A glycine near the start of a helix, flanked by a proline and a threonine, lay at the centre of the site addressed on a GntR family transcriptional regulator from Arcanobacterium. An 88-residue helical minibinder was edited against this site in steps, each compared with the best design up to that point, here called the working design. All structures and binding effects below are model predictions and are not experimental observations.

Target sequence: MSVELTIDPTLSIPAHEQLTNQITGAILSGKLSPGSQLPTVRALARDLGIAPGTVMRTYTSLSDAGYITTARSKGTVVNGRKSNDDELAHHLTRLTQRYLVELHAFGFTENDAIAELARLSGTEA

Starting binder sequence: SREAEQRELREALKDLVAIAEYYNNDYDELMAERGSMSEEEFREQFQELKEMREDVKIEYRQVLRLAEAYGADEETKRILEKLRPLAE

The predicted pose of the binder on its target:
């Protein structure tokens, strides 16, 4: 698989959610095309150093959402889809709303968020 | 913190439930497909299933350790009792 997957244990986001987001993003962006084969649960768990159950939760979530299909004789395969643009935009909106809710809970403003994002993205040296 | 400890236990429990459910379903599917595969194919796939059961045991023991260390609610205890046969 040519897509680089990583787990950052220092993030507050659970490992299964990190993995779900990365694979979903790779599918919706076209980095993982329809018909692509994902690693077995055990192989991916070994490569990432995480529990097989974490990978299984990820694959189940992706399957429930319609992104992949798993069969014993065929393994885990990315499904064909007509269009990914609306779904990708929806994920961006959802993630951004979640981020802002948490920031506002700590008293940060939207301007604070914009400044921090610019800093983290490397837009400013 | 107690928040972080309970989160760790909850995540480990969800992992355990996921792999245990997958194991049970995969076992049933393999047995249903047995008549349509060669003995060599069956033995190969059954070996993979046995390895997955070992993973279930490892994750079960991890949840058990965390439950003893951090305290488990009644739902967690019920799930552990239900899944105990897989860990034997």
């Amino acid at each position: 698989m040519s897509v680089e997957l990583t787990i950052d244990p220092t993030l507050s986001i659970p490992a299964h959610e990190q993995l779900t987001n990365q694979i979903t993003g790779a599918i919706l962006s076209g980095k993982l095309s329809p018909g692509s084969q994902l690693p077995t649960v055990r192989a991916l768990a070994r490569d990432l150093g995480i529990a097989p159950g974490t990978v299984m939760r990820t694959y189940t979530s992706l399957s429930d959402a319609g992104y992949i299909t798993t069969a014993r004789s065929k393994g885990t395969v990315v499904n064909g889809r007509k269009s990914n643009d609306d779904e990708l935009a929806h994920h961006l909106t959802r993630l951004t709303q979640r981020y802002l809710v948490e920031l506002h809970a700590f008293g940060f403003t939207e301007n604070d968020a914009i400044a921090e994002l610019a800093r983290l993205s490397g837009t400013e040296a | 913190s107690r928040e972080a400890e309970q989160r760790e236990l909850r995540e480990a429990l969800k992992d355990l439930v996921a792999i245990a459910e997958y194991y049970n379903n995969d076992y049933d599917e393999l047995m249903a497909e047995r008549g349509s595969m060669s003995e060599e194919e069956f033995r190969e796939q059954f070996q993979e299933l046995k390895e997955m059961r070992e993973d279930v045991k490892i994750e079960y023991r991890q949840v058990l350790r965390l439950a003893e260390a951090y305290g488990a609610d009644e739902e967690t205890k019920r799930i552990l009792e239900k899944l105990r046969p897989l860990a034997e």

The glycine, target G53, shared its helix with P52, T54, M56 and R57. Target R42 projected from another helix and R72 from a loop. In the starting model, binder helix 1 ran across these residues, with E11, K14 and D15 near R57, A18, I19 and Y22 along the stretch from P52 to R57, and D26, L30 and E33 at R72. Binder helix 2 added Q45 at R72, E51 and D55 at R42, and E59 at G53. All replacements refer to binder positions.

In the first step of our computational screen, Y22D was predicted to weaken binding severely. Y22, in helix 1, had rested against target M56, whereas the variant could not be placed reliably on the target. Aspartate is short and charged, and probably could not substitute for a ring beside the nonpolar methionine side chain. The starting sequence remained the working design.

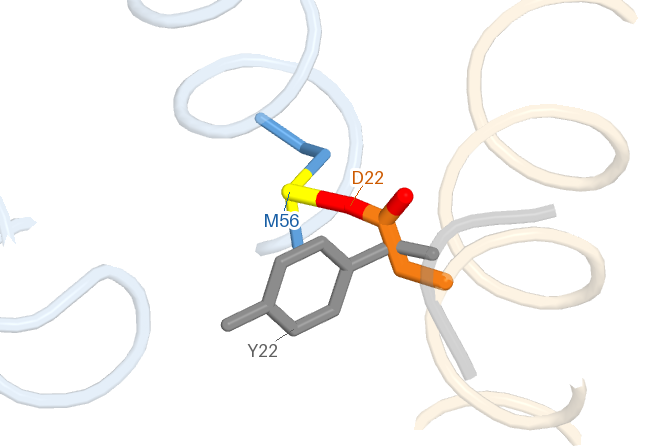
Y22D beside target M56, with the old side chain in gray, the new one in orange and target residues in blue. In every panel, a dashed line is a polar contact in that particular model; the text counts only contacts that most of the models share.

Variant Q45E was annotated by the model as roughly affinity-preserving. The hydrogen bond from Q45, in helix 2, to target R72 became a salt bridge. Binder D26 and E33 already paired with that arginine, so a further carboxylate may have had little to add. The replacement was not adopted.

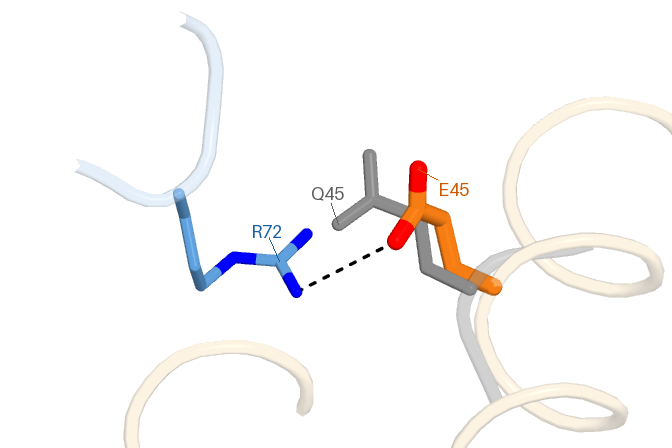
Q45E beside target R72.

The E59K variant was predicted to leave the binder about as able to bind the target as before. E59, in helix 2, had formed a hydrogen bond with the backbone of target G53. K59 made no lasting contact, and the binder settled into a different pose. The similar outcome therefore described another arrangement and did not show that the hydrogen bond was dispensable in the original one. E59 was retained.

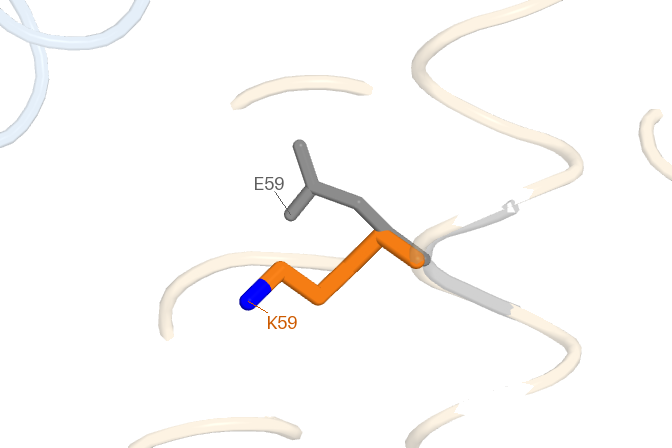
E59K, with the old binder laid onto the new pose and no target residue near enough to draw.

In the screen, N25K/D28A was predicted to strengthen binding. Neither helix 1 position touched the target consistently before or after the change, but binder I19 gained a contact with target G53. Alanine favors helices more than aspartate does, as lysine does relative to asparagine, so a steadier helix is one possible explanation. The contacts did not establish a cause, and the two replacements were not separated. This variant became the working design.

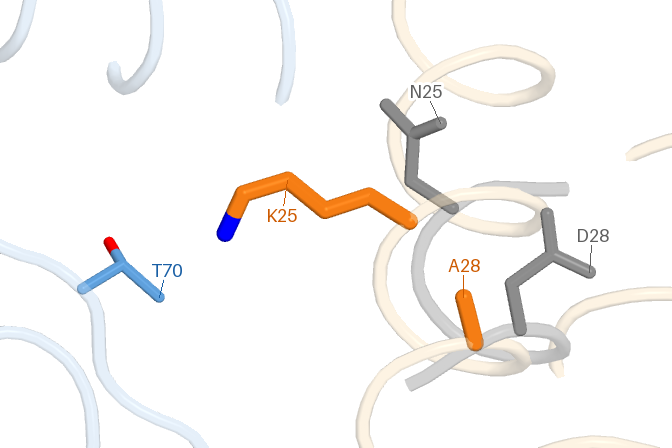
N25K/D28A near target T70.

Variant A18L was annotated as strongly affinity-lowering in the prediction. A18, in helix 1, had sat against target M56 and R57, and with leucine there the model found no dependable binding arrangement. Although leucine preserves nonpolar character, it is considerably larger, which suggested that there was little spare room where the two helices met. Alanine was kept.

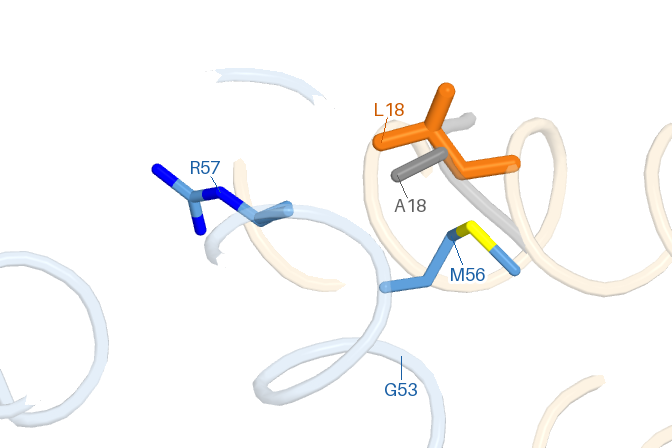
A18L with target G53, M56 and R57.

The I19Q/E33K variant was predicted to be far less able to bind the target. In the working design, I19 lay against target P52 and G53, and E33 against R72; the variant had no well-defined pose. Glutamine brought a polar amide to a largely nonpolar patch, and lysine brought positive charge toward an arginine. Either helix 1 change could have been responsible, and neither was carried forward.

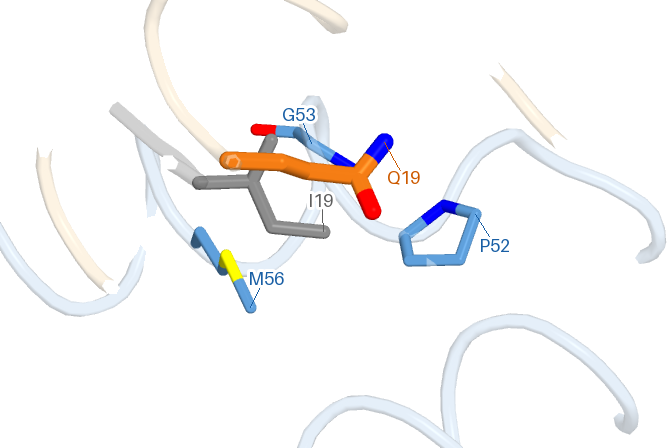
I19Q with target P52, G53 and M56.

The screen predicted that K14Q/D15Q/I19Q/D55F would greatly weaken binding. K14 had touched target R57 despite their like charges, while D15 had formed a salt bridge with R57, a hydrogen bond with T54 and close contacts with G53 and T54. I19 had covered P52 and G53, and D55, in helix 2, had paired with R42 and touched P52. No reliable complex was obtained for the variant. Removing the acidic partners of both arginines plausibly outweighed any relief of repulsion at position 14, although the individual effects were unresolved. The working design was unchanged.

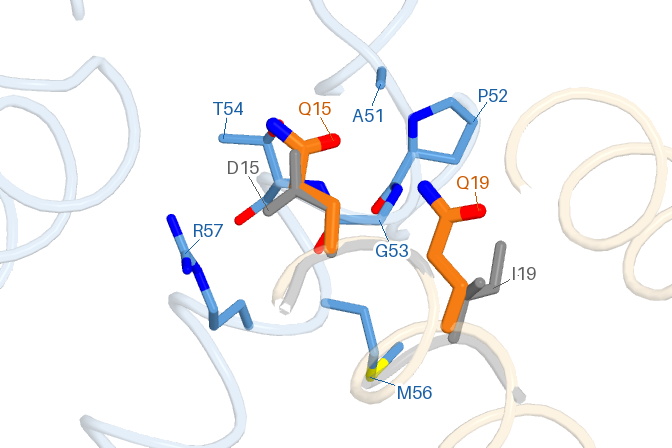
D15Q and I19Q, laid onto the earlier design's pose, with target residues A51 to R57.

Variant K25E/E29R was annotated as affinity-lowering by the model. Position 25 stayed clear of the target with either charge. E29, also in helix 1, had only grazed target R72, R29 made no persistent contact, and neighboring binder L30 lost its contact with R72. A new positive charge may have disturbed the acidic surroundings of that arginine, but a contribution from the reversal at position 25 could not be excluded. The variant was set aside.

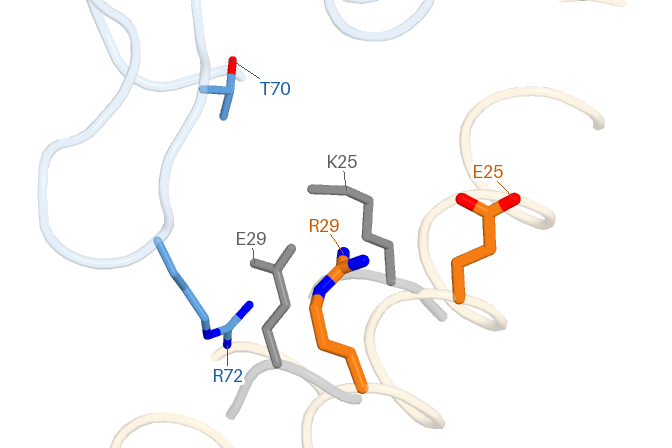
K25E/E29R near target T70 and R72.

The D26T/Q45R/D55N/E59I variant was expected to be much less able to bind the target. The original residues had supplied a salt bridge (D26) and a hydrogen bond (Q45) to target R72, a salt bridge to R42 (D55) and the hydrogen bond to the G53 backbone (E59). The model could not settle on a pose for the variant. Together, the replacements stripped negative charge from, and added positive charge to, a face that met an arginine-rich surface, a likely reason that could not be assigned to any one position. None was retained.

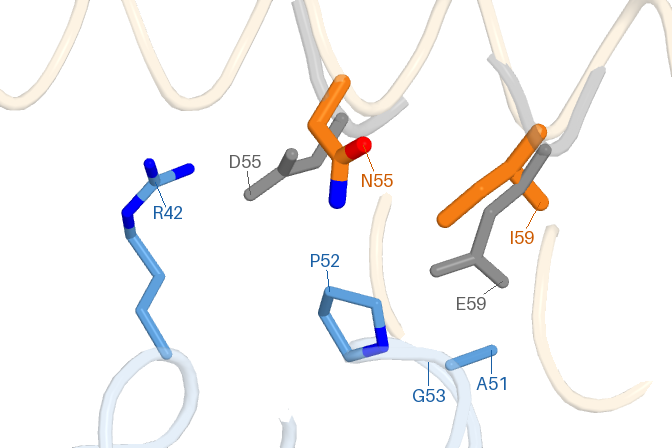
D55N and E59I, laid onto the earlier design's pose, with target R42, A51, P52 and G53.

In our screen, D15E was predicted to weaken binding sharply. D15, in helix 1, had nestled against target G53 and T54, hydrogen-bonding to T54 and pairing with R57, but the glutamate variant gave no trustworthy placement. Since the charge was conserved and the side chain grew by only a methylene group, geometry was the probable cause. The shorter aspartate apparently held its carboxylate where it could reach both partners without crowding the target helix, and it was kept.

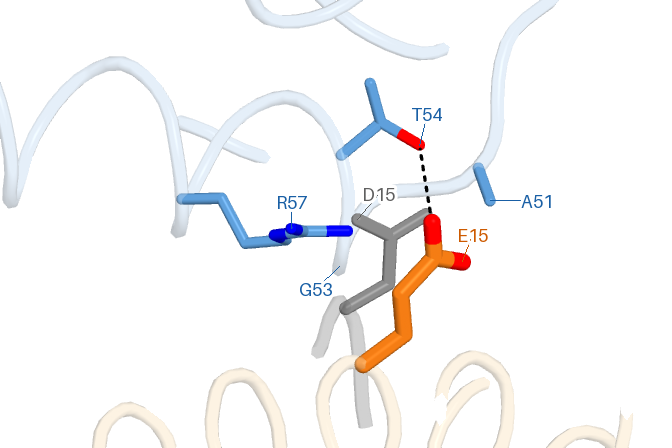
D15E with target A51, G53, T54 and R57.

Variant A18D was annotated, computationally, as strongly affinity-lowering. The contacts of A18 with target M56 and R57 gave way to an uncertain pose. An acid might seem suited to a position near R57, but here it would probably be pressed against methionine and partly shielded from water. Taken with A18L, the result suggested that position 18 needed to be both small and uncharged. Alanine again stayed.

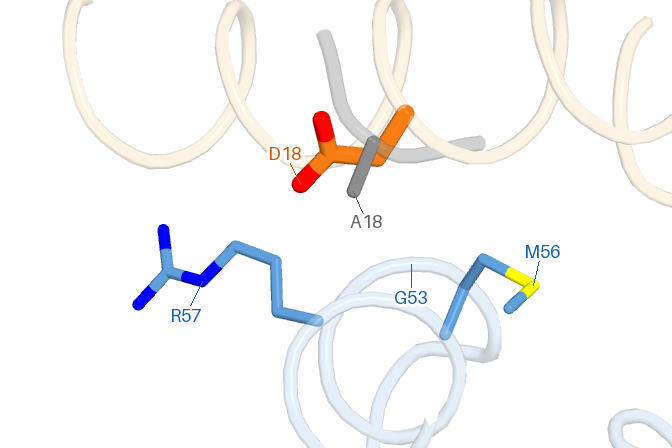
A18D with target G53, M56 and R57.

The I19L variant was predicted to leave the binder better able to bind the target. Isoleucine at this helix 1 position had contacted target P52 and G53, whereas leucine contacted G53 and M56. The two residues are equal in size and similarly nonpolar, but leucine branches one carbon farther from the backbone. That shape appeared to fit better over the glycine, which has no side chain, and against the methionine. I19L entered the working design.

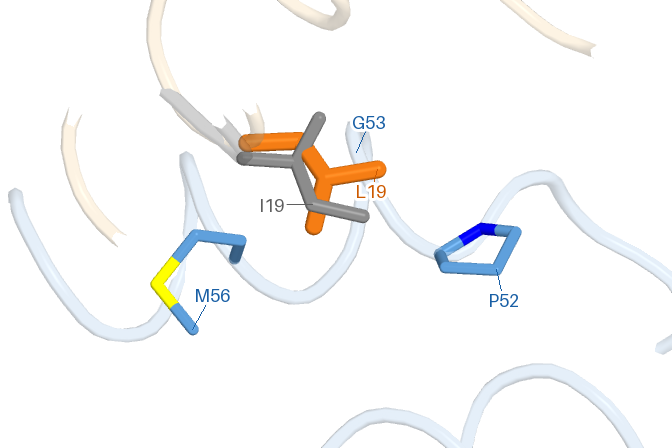
I19L with target P52, G53 and M56.

Screened again in this new background, Q45E was predicted to leave binding essentially unchanged. Q45 had both hydrogen-bonded to and leaned against target R72, and E45 formed a salt bridge with it. As before, the arginine seemed to accept a neutral or a charged partner about equally. The replacement was not taken up at this step.

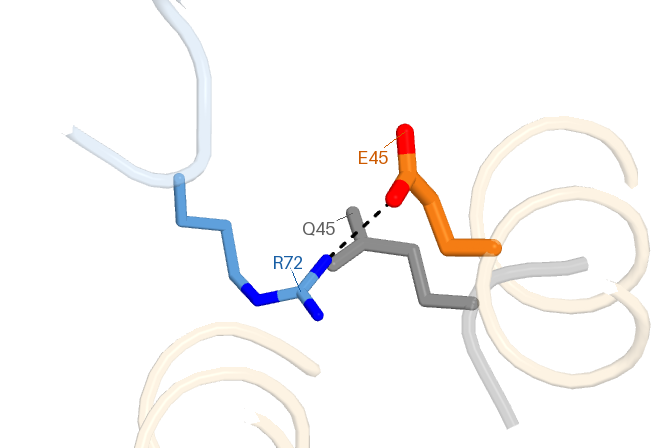
Q45E with target R72.

Variant D15W/E33Y/Q45Y/E51K was annotated as severely affinity-lowering in the model. D15 had engaged target G53, T54 and R57, E33 and Q45 had held R72, and E51, in helix 2, had bound R42 through a salt bridge and a backbone hydrogen bond. The variant could not be positioned with confidence. Tryptophan was unlikely to fit where even glutamate had been poorly tolerated, although the loss of acids at R72 and R42 may also have contributed. The working design stood.

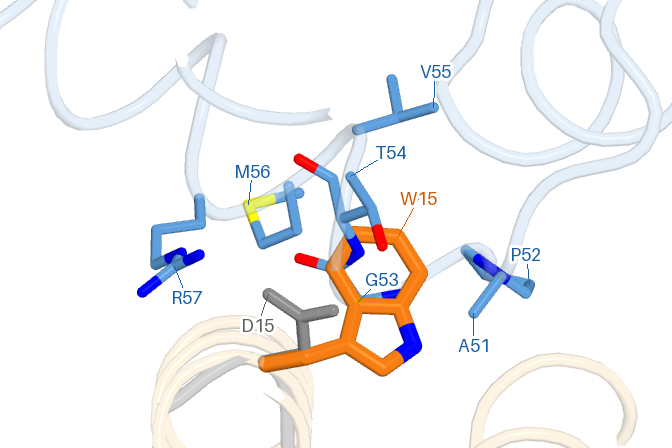
D15W, laid onto the earlier design's pose, with target residues A51 to R57.

The K14L/Y22H/E33D/Q45E variant was predicted to be better able to bind the target. L14 kept the contact with target R57 without the like charge of lysine, and H22 still lay against M56. D33 preserved the salt bridge to R72 and E45 formed another, while binder D26 lost its own. Relief of repulsion at R57 was a plausible source of the gain, but only Q45E had been tested alone, with little effect, so no single replacement could be credited. The contrast with Y22D suggested that M56 accepted a smaller ring more readily than a short acid. All four replacements passed into the working design.

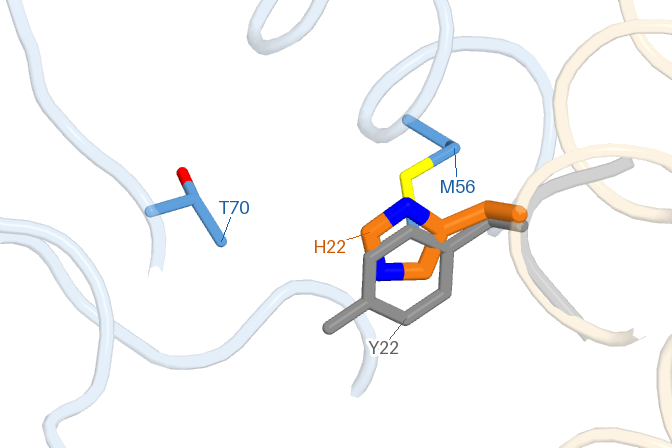
Y22H with target M56 and T70.

In the screen, L14F was predicted to leave binding about the same. Phenylalanine, like leucine, rested against target R57. This helix 1 position evidently had room for either nonpolar side chain, and the aromatic ring brought no apparent advantage. L14 was retained.

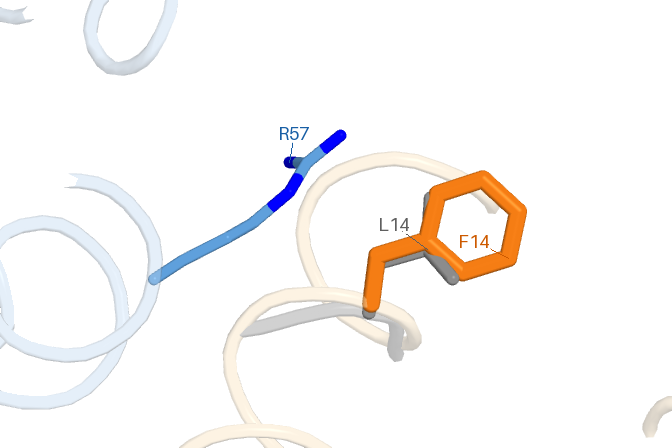
L14F beside target R57.

Variant R2P/E5Q/A12S/E44K was annotated as approximately affinity-preserving in the prediction. Positions 2, 5 and 12 in helix 1 and position 44 in helix 2 had no sustained contact with the target in either design, which was consistent with their tolerance of changes in charge and shape. These replacements were not adopted.

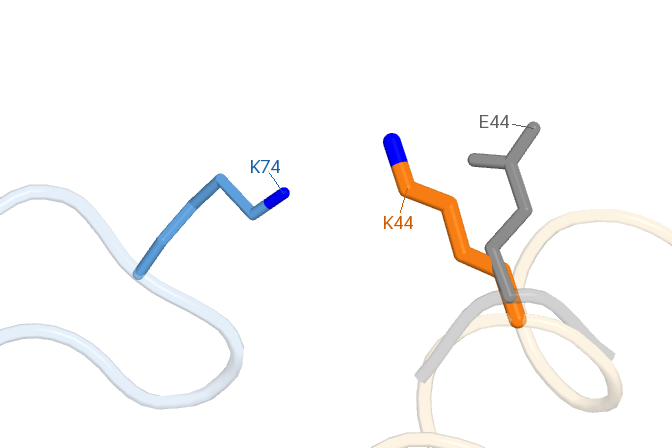
E44K near target K74.

The best design overall carried K14L/I19L/Y22H/N25K/D28A/E33D/Q45E. It was predicted to bind far better than the starting sequence, and its interface was modelled with confidence.

Final binder sequence: SREAEQRELREALLDLVALAEHYNKDYAELMADRGSMSEEEFREEFQELKEMREDVKIEYRQVLRLAEAYGADEETKRILEKLRPLAE

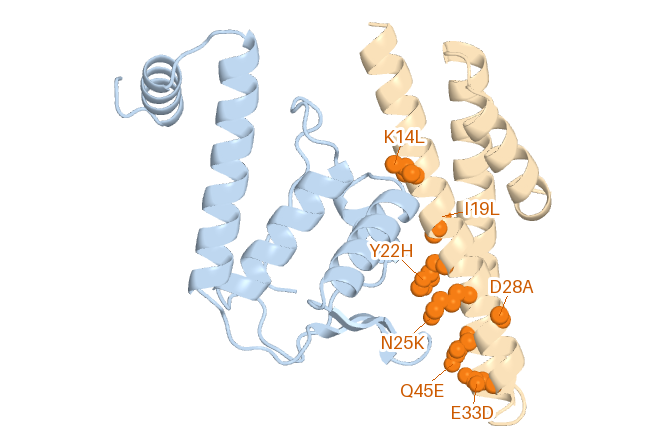
The final complex, with the target in pale blue, the binder in pale orange and side chains that differ from the start as orange spheres.

Overall, the predictions favored a close fit of binder helix 1 against the target helix bearing G53, surrounded by acidic partners for the target's arginines. The central positions were the most demanding: aspartate at 15 for T54 and R57, a small uncharged alanine at 18, and leucine at 19 over G53 and M56. A ring, tyrosine or histidine, suited position 22 beside M56, and leucine or phenylalanine suited position 14 beside R57. Around this core, the favored design paired E11 with R57, D55 with R42, and D33 and E45 with R72, which D26 and L30 also touched, while E59 hydrogen-bonded to the G53 backbone. Glutamine served about as well as glutamate at 45. The predictions argued against lengthening the side chain at 15, adding bulk or charge at 18 and placing a short acid at 22. On the less direct evidence of combined replacements, they also disfavored a polar residue at 19 and the loss of acids, or gain of positive charge, opposite R42, R57 and R72.